Nanobody variants against a CYTH domain-containing protein

The target is a CYTH domain-containing protein from Planctomycetota: MDLVHVEIEAKLKVDSPREVEQRLSQCGASFVGEVMQTDWYFDTADRELTAADKCLRLRIENTGSRERLVLACKGPKERDDYKKRQEAELEVNDAAATEALLGGLGYYRALAFNKRRRLWSLSGCEVALDELPLLGTFVEIEGPDAGAIARVQAMLGLSDVPHTPDSYACLIERQLSQQGQREIYL

The starting nanobody, numbered sequentially along the chain like the target, is: DVQLVESGGGLVQPGGSLRLSCAASGRTFNLVRLGWFRQAPGKEREFIGAIRANGDSTYYALSEKGRFTISRDNSKNTLYLQMNSLRPEDTAVYYCAASLSFRAKYEYEYQYWGQGTLVTVSS

Backbone model:
């Protein structure tokens, strides 16, 4: 059980996910799989987690043959070019029970959305191609350090693509508040 | 195209020590996590622990803390499991596994597997 570790990643908006996957193949990357991730984000009534740049998320992952539920708490982003934040996570086995438990502690579902993720591995990094409602497609590169991430970004021809510092939750919530909604699905 | 071969299993007396090795070959540069599992007779395969492919961070199943040490020799592309203070309940087939995922701990998250090496702890 990993209770706490430092997450470091780059998030890159892309126009052509097919072109990125072609480059992944050409670089000798290994395809891991495709997953639908449904994320429920929890906060207090006063939005204390958002105010502190923290998140509490239940992720429901479905591969068609397997379902996995992961409860995660992420700390504030550190100020650099890569998303870097502490993360603790725990697998759970009952979404309704988890939601009820969090409600008893004062945390309520504030935002929900899903995404389709195609996961690859290249040169010691995870490379995810994400399709999101409203936002389109992104590439996320997670690695052991900034140098590893930058090397993979260069291998994929994405060195000139600026990092997106905001989380998907932030980006989706910004769009949904304009429409008076708090959930959106593909 | 990734191949894993375990060695070092055998018969050992209770309280003894044994070091298992796993040689990795093929297209190993995409691997992000290397781990050890074991399967006792009639039991499900059990996660022991893992190390990041760059060798500098280890994670152990809570039940195995303190007796087992995972290490890696990057120059030889070899994973090790040092087992100390062995007990009869440690008798199992031990498997080396490799994953393309940083947080892999369940067997379905490991894509590559060795054939296993038998460790018998008996007086």
């Amino acid at each position: 059980m990993d209770l706490v570790h430092v997450e470091i990643e780059a998030k890159l908006k892309v126009d052509s996910p097919r072109e990125v996957e072609q480059r992944l193949s050409q670089c000798g990357a290994s395809f891991v799989g495709e997953v639908m991730q449904t994320d429920w984000y929890f906060d207090t009534a006063d939005r204390e987690l958002t105010a502190a740049d923290k998140c509490l998320r239940l992720r429901i992952e479905n591969t068609g043959s397997r379902e996995r539920l992961v409860l995660a708490c992420k700390g504030p982003k550190e100020r650099d070019d890569y998303k870097k934040r502490q993360e603790a996570e725990l697998e759970v086995n009952d979404a309704a029970a988890t939601e009820a438990l969090l409600g008893g502690l004062g945390y309520y579902r504030a935002l929900a959305f899903n995404k389709r993720r195609r996961l690859w591995s290249l040169s010691g990094c995870e490379v995810a191609l994400d399709e999101l409602p409203l936002l389109g497609t992104f590439v996320e590169i997670e690695g052991p350090d900034a140098g590893a991430i930058a090397r993979v970004q260069a291998m994929l021809g994405l060195s000139d693509v600026p990092h997106t510092p905001d989380s998907y939750a932030c980006l989706i919530e910004r769009q949904l508040s304009q429409q008076g909604q708090r959930e959106i699905y593909l | 195209d990734v191949q894993l071969v375990e060695s070092g299993g055998g018969l050992v007396q209770p309280g003894g020590s044994l070091r298992l090795s796993c040689a990795a070959s093929g297209r190993t540069f995409n691997l992000v996590r290397l781990g050890w599992f074991r399967q006792a007779p009639g039991k499900e395969r059990e996660f022991i622990g893992a190390i990041r492919a760059n060798g500098d961070s280890t994670y152990y199943a809570l039940s195995e803390k303190g007796r087992f040490t995972i290490s890696r020799d990057n120059s030889k592309n070899t994973l090790y499991l040092q087992m100390n203070s062995l007990r009869p309940e440690d008798t199992a087939v031990y498997y080396c596994a490799a994953s393309l995922s940083f947080r892999a701990k369940y067997e379905y998250e490991y894509q590559y597997w060795g054939q296993g090496t038998l460790v018998t702890v008996s007086s």

Every structure and binding outcome here is a computed prediction, and nothing has been measured.

The first round makes the swaps L31N/F102R in the binder. L31, in CDR1, only grazes target G124, while F102, in CDR3, lies against target E126 and E142 and hydrogen-bonds to E126 through its backbone. Predicted binding is reduced, and the starting design stays. The variant cannot be placed reliably on the target, so there are no new contacts to show which swap does the harm.

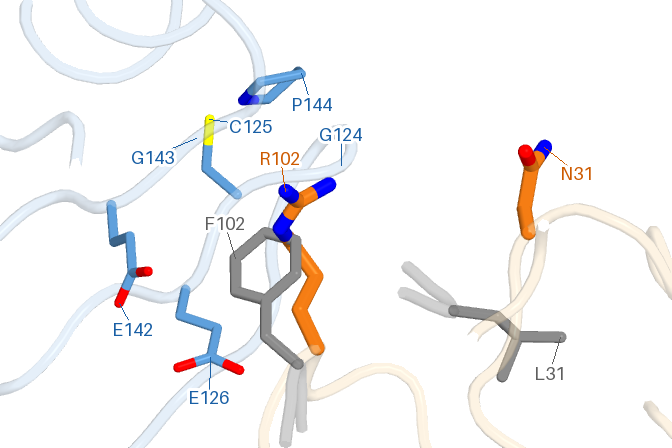
Binder swaps F102R and L31N near target G124, E126 and E142, with old side chains in gray, new ones in orange and target residues in blue. Each close-up shows one of several predicted models, with close polar atoms joined by dashes; only those that persist from model to model count as bonds in the text.

Round two tries R33Q/E109I. Binder R33, in CDR1, has no consistent contact with the target, and E109, in CDR3, forms a salt bridge with target R68. Predicted binding is weaker, and both swaps are dropped. No dependable bound arrangement emerges. Isoleucine cannot pair with the arginine's charge, which may contribute, but that effect cannot be separated from the change at position 33.

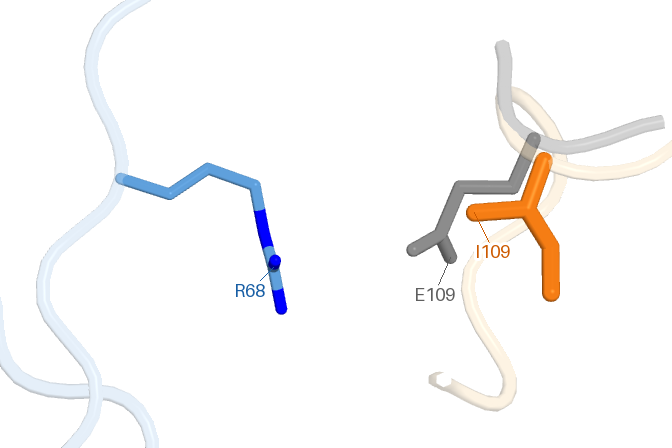
Binder swap E109I beside target R68.

Round three makes F102A alone, removing the binder ring that rests on target E126 and E142. Predicted binding is greatly improved, and this becomes the best design so far. Alanine keeps the backbone hydrogen bond to E126 and still sits against that residue. The likely reason is fit: a methyl group lets the main chain approach the target strand without crowding a bulky ring against acidic side chains.

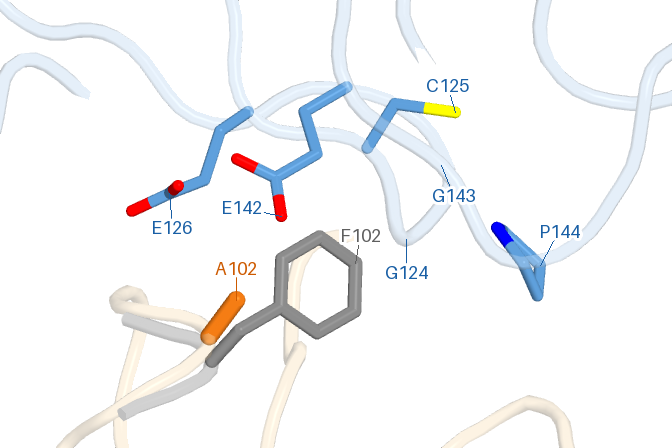
Binder swap F102A with target G124, E126, E142 and P144.

Round four introduces S101R/Y108D in CDR3. Binder S101 only brushes target V32, L119 and E126, and Y108 leans on target R66. Predicted binding is stronger, and both swaps are carried forward. R101 lies along V32 and L119 and forms a salt bridge with E126, while D108 pairs with target R66 and R68. Binder K105 also gains a salt bridge to target E89. Each new charge meets an opposite one, which plausibly explains the gain, though the share of each swap is unknown.

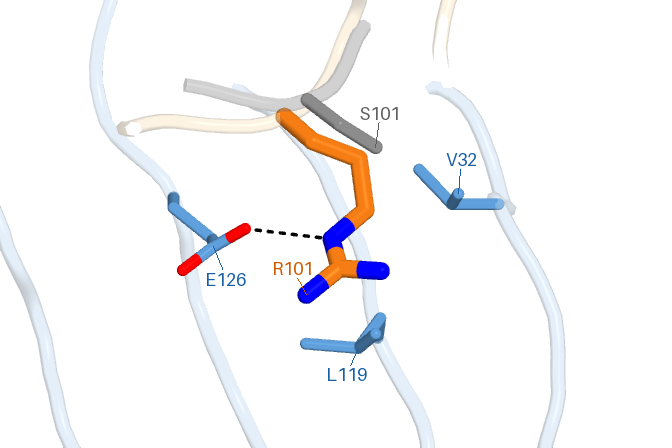
Binder swap S101R with target V32, L119 and E126.

Round five tests R33T, replacing a binder arginine that has no lasting partner on the target. Predicted binding is sharply reduced, so arginine stays. Threonine finds no regular partner either, but the nanobody shifts, and its N30 loses hydrogen bonds to target G28, S30 and S121. R33 may therefore act indirectly, supporting the loop shape that presents N30.

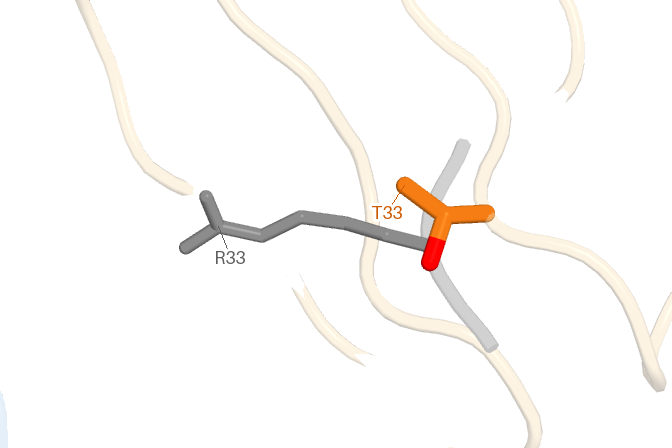
Binder swap R33T, with no target residue near enough to be drawn.

Round six combines N30T/N54L. Binder N30 hydrogen-bonds to target S30, S121 and the backbone of G28 and S123, and N54, in CDR2, rests on target G124 and P144. The pair weakens predicted binding and is set aside. T30 keeps the bonds to S30 and S121 and touches target A29, but misses the backbone of G28 and S123. L54 sits where asparagine did. Binder R27 gains a bond to target G28, while binder R52 loses its bond to target E142. Threonine's shorter reach is a possible cause.

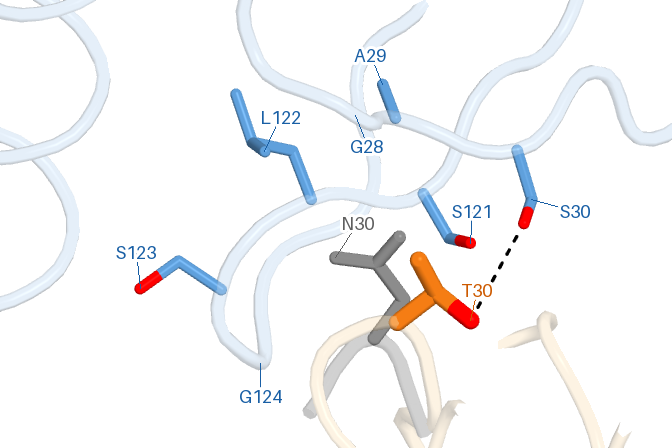
Binder swap N30T with target G28, S30, S121 and S123.

In round seven the swaps are R52A/L100I. Binder R52, in CDR2, hydrogen-bonds to the backbone of target G124 and E142 and lies over G143 and P144. Binder L100, in CDR3, covers target S30, V32 and S121. Predicted binding is much weaker, and neither swap is kept. The modelled complex is too uncertain to read. Alanine cannot supply arginine's side-chain hydrogen bonds, and isoleucine branches closer to the main chain than leucine, so either change could spoil the fit.

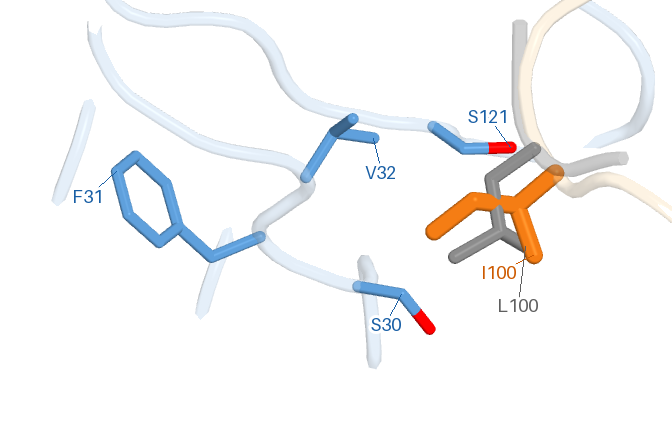
Binder swap L100I with target S30, V32 and S121.

Round eight takes N54L by itself, at the binder's contact with target G124 and P144. Predicted binding is essentially unchanged, and the best design so far keeps asparagine. Leucine touches the same residues, although binder R103 loses a hydrogen bond to target H5. This site apparently accepts a polar or a nonpolar side chain of similar size, which points to N30T as the likely liability in round six.

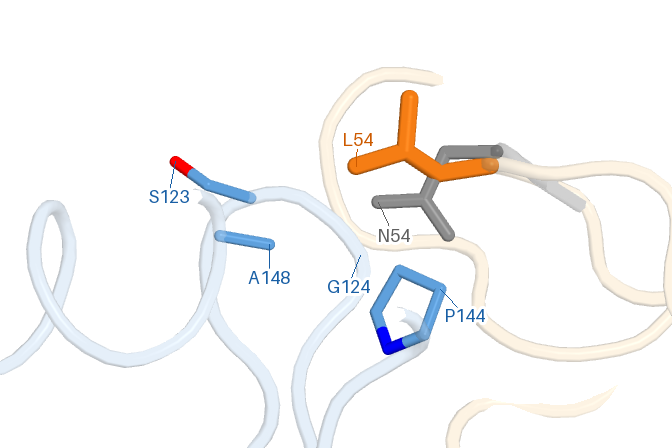
Binder swap N54L near target S123, G124 and P144.

Round nine makes R101V, replacing the binder arginine that lies on target V32 and L119 and pairs with E126. Predicted binding stays about level, and R101 remains. Valine holds only the contact with V32, while binder R33 and S57 pick up a salt bridge and a hydrogen bond, respectively, to target E7. Either these compensate or the bridge to E126 is worth little. The result hints that Y108D mattered in round four, without proving it.

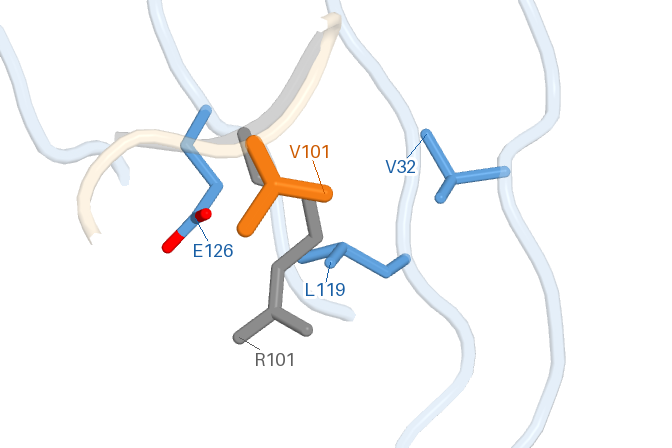
Binder swap R101V with target V32, L119 and E126.

Round ten tries R103H in CDR3, where the binder's arginine touches and hydrogen-bonds to target H5 and forms a salt bridge with E87. There is no clear change in predicted binding, and the swap is not adopted. Histidine instead rests on target E142 and hydrogen-bonds to it, and binder R101 leaves target L119. One set of polar contacts seems to serve about as well as the other.

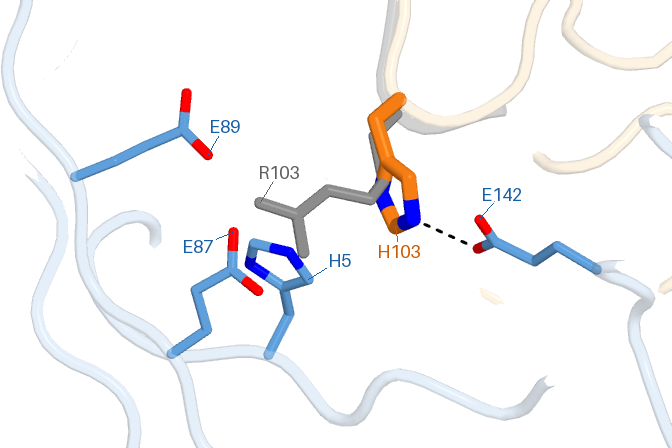
Binder swap R103H with target H5, E87, E89 and E142.

Round eleven pairs Y59R/D108M. Binder Y59, in CDR2, touches target D2, and D108 forms salt bridges with target R66 and R68. Predicted binding is reduced, so both are discarded. R59 gains a salt bridge to D2, whereas M108 stays against R66 with no charge to offer. Among other adjustments, binder R52 and R103 lose hydrogen bonds to target E142 and H5, respectively. Losing the acid beside the target arginines may outweigh the new bridge, although neither swap is isolated.

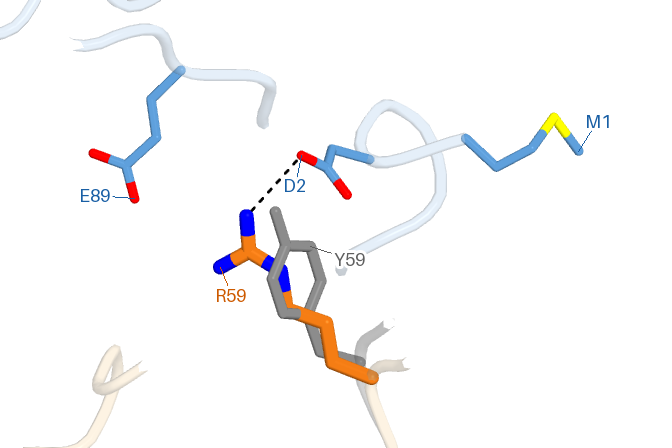
Binder swap Y59R near target M1, D2 and E89.

Round twelve makes L31N alone, at a binder leucine that scarcely reaches target G124. Predicted binding is far weaker, and leucine is retained. Asparagine settles against target S123 and the nanobody moves. Binder R27, L100 and R101 gain contacts, but N30 loses its hydrogen bonds to target G28, S30 and S121, just as it does with R33T. Leucine probably helps hold CDR1 in shape, and its loss could account for the first round's result.

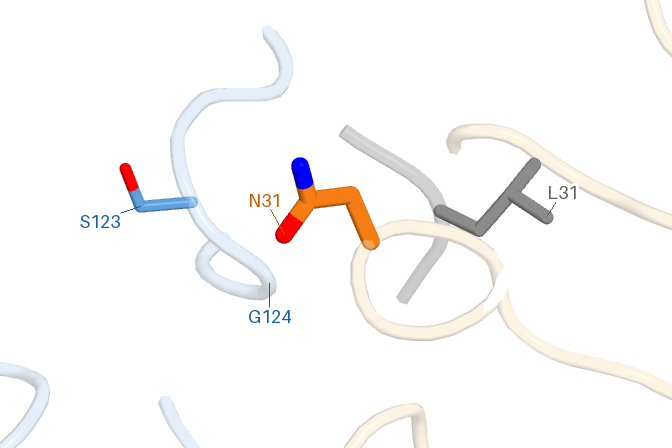
Binder swap L31N beside target S123 and G124.

Round thirteen tests A102L. The binder's alanine sits against target E126 and E142, with its backbone hydrogen-bonded to E126. The swap reduces predicted binding and is left behind. Leucine keeps those contacts, but binder R52 loses its hold on target G124, E142 and G143. With both leucine and phenylalanine faring worse than alanine, the likely reading is that bulk here takes room that R52 needs.

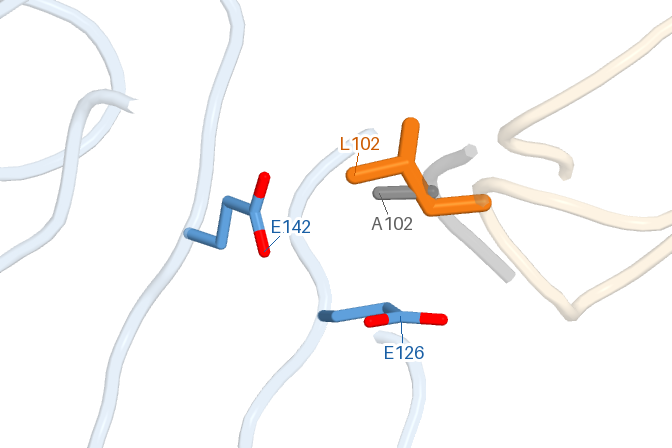
Binder swap A102L with target E126 and E142.

Round fourteen brings F29D/Y59Q. Binder F29, in CDR1, makes a main-chain hydrogen bond with the backbone of target G124, and Y59 rests on target D2. Predicted binding is improved, and both swaps join the best design so far. D29 keeps the backbone bond, Q59 has no persistent target contact, and binder R52 now lies against target E7. Neither aromatic ring appears necessary, but the contacts do not clearly explain the gain or assign it to one swap.

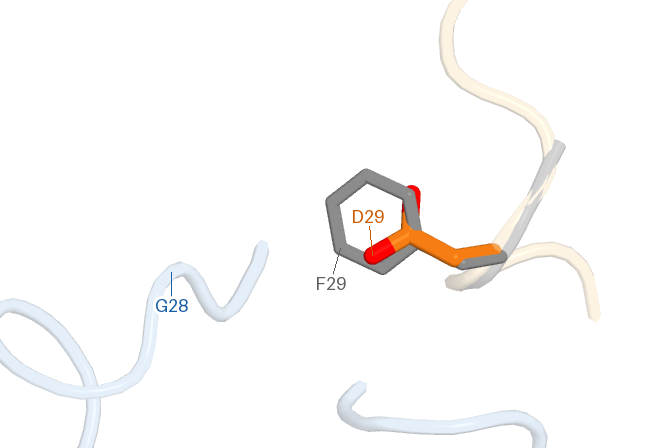
Binder swap F29D near target G28.

Round fifteen makes Y106F, removing the hydroxyl from a binder CDR3 ring that lies against target R68 and E91. Predicted binding is much the same, and tyrosine stays. Phenylalanine covers the same residues, and binder L62 gains a contact with target D2. The ring seems to supply whatever this position contributes.

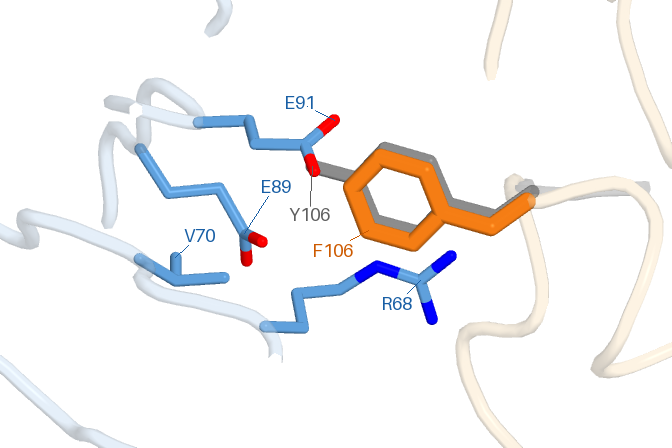
Binder swap Y106F with target R68, V70, E89 and E91.

Round sixteen tries R103N, at a binder arginine paired with target E87. This leaves predicted binding about unchanged, and it is not carried forward. Asparagine makes no regular target contact, binder R52 no longer rests on target E7, and binder R101 comes near the like charge of target R66. Together with the histidine variant, this suggests that the bridge to E87 adds little, perhaps because water competes well for both charges.

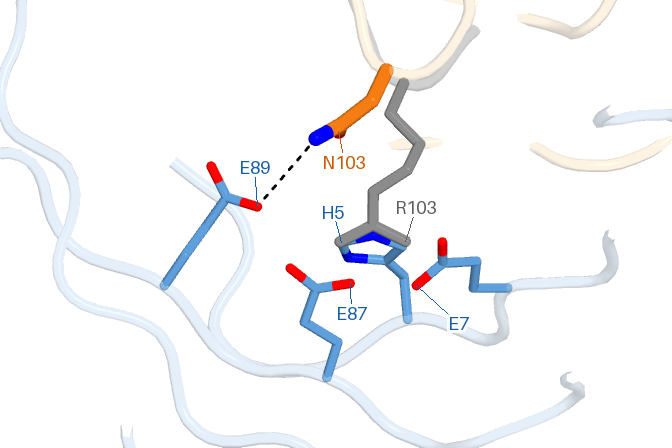
Binder swap R103N with target H5, E7, E87 and E89.

Round seventeen introduces R27Y/R52K. Binder R27, in CDR1, just skims target G28. Binder R52 pairs with target E7, lies over G143 and P144, and hydrogen-bonds to the backbone of G124 and E142. Predicted binding is greatly reduced, and both arginines stay. Y27 bonds to the G28 backbone, but K52 keeps only a glancing contact with P144. Binder N54 and A102 lose contacts too, while Y106 and E109 gain some. Lysine preserves the charge but lacks arginine's flat, hydrogen-bonding guanidinium group, a plausible cause, though R27Y may share the blame.

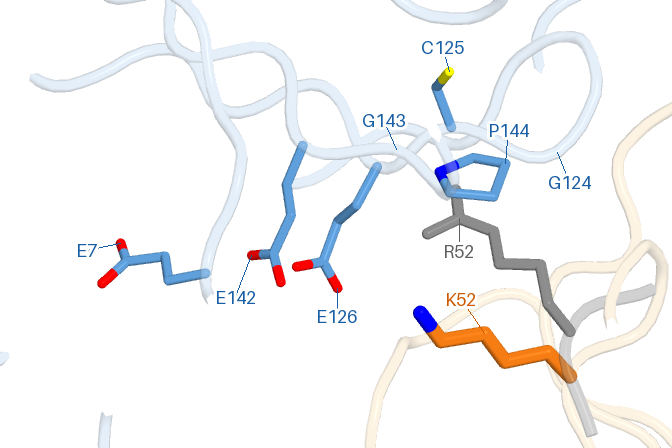
Binder swap R52K with target E7, G124, E142 and P144.

Round eighteen makes N30E/R103P. Binder N30 hydrogen-bonds to target G28, S30, S121 and S123 and nestles against L122, while R103 pairs with target E87. Predicted binding is much weaker, and the pair is rejected. E30 keeps only the bonds to S30 and S121, P103 has no stable partner, and binder R52 and L100 lose some of their contacts. Glutamate's charged side chain cannot donate hydrogen bonds to backbone carbonyls, and proline may distort CDR3 even at a tolerant position, so both could contribute.

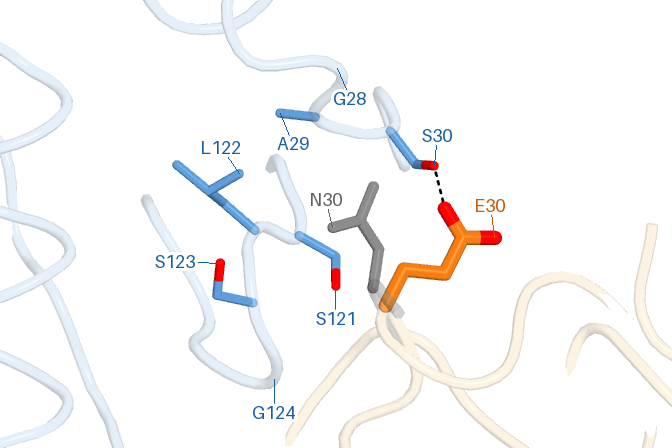
Binder swap N30E with target G28, S30, S121 and S123.

The best design overall comes from round fourteen. It carries F29D/Y59Q/S101R/F102A/Y108D, has a confidently modelled interface, and is predicted to bind far more strongly than the start.

Its sequence is: DVQLVESGGGLVQPGGSLRLSCAASGRTDNLVRLGWFRQAPGKEREFIGAIRANGDSTQYALSEKGRFTISRDNSKNTLYLQMNSLRPEDTAVYYCAASLRARAKYEDEYQYWGQGTLVTVSS

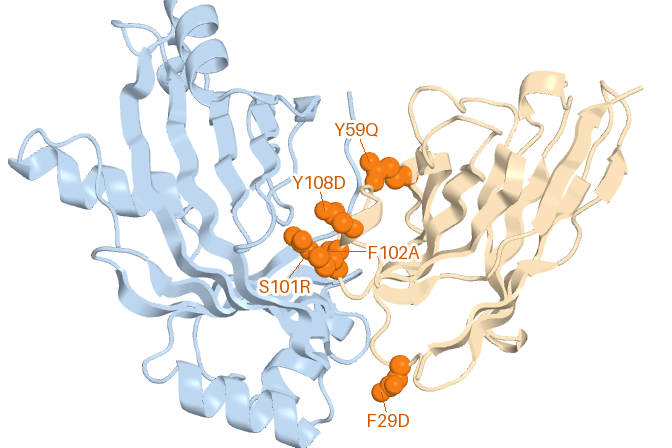
The whole final complex, with the target in pale blue, the binder in pale orange and the side chains that differ from the start as orange spheres.

Against this target, the predictions favor a binder that hydrogen-bonds to the exposed backbone around target G28, S123, G124 and E142. Asparagine at binder position 30 and arginine at 52 do this work, and every variant replacing either fares worse, though always alongside another swap. Binder L31 and R33 are worth keeping despite their scant contact, apparently because they position CDR1. Position 102 does best with a small side chain, alanine, with its backbone bonded to target E126.

Around that core, the favored binder has leucine at 100 over target S30, V32 and S121, an aromatic ring at 106 against target R68 and E91, and probably an acid at 108 facing target R66 and R68. Binder D29 and Q59 are favored as a pair, for unclear reasons. There is latitude for leucine at 54, valine at 101, and histidine or asparagine at 103. The predictions argue against bulk at 102 and swaps that unsettle CDR1 at 31 or 33, and, less directly, against giving up the amide at 30, the guanidinium at 52 or the negative charge at 108.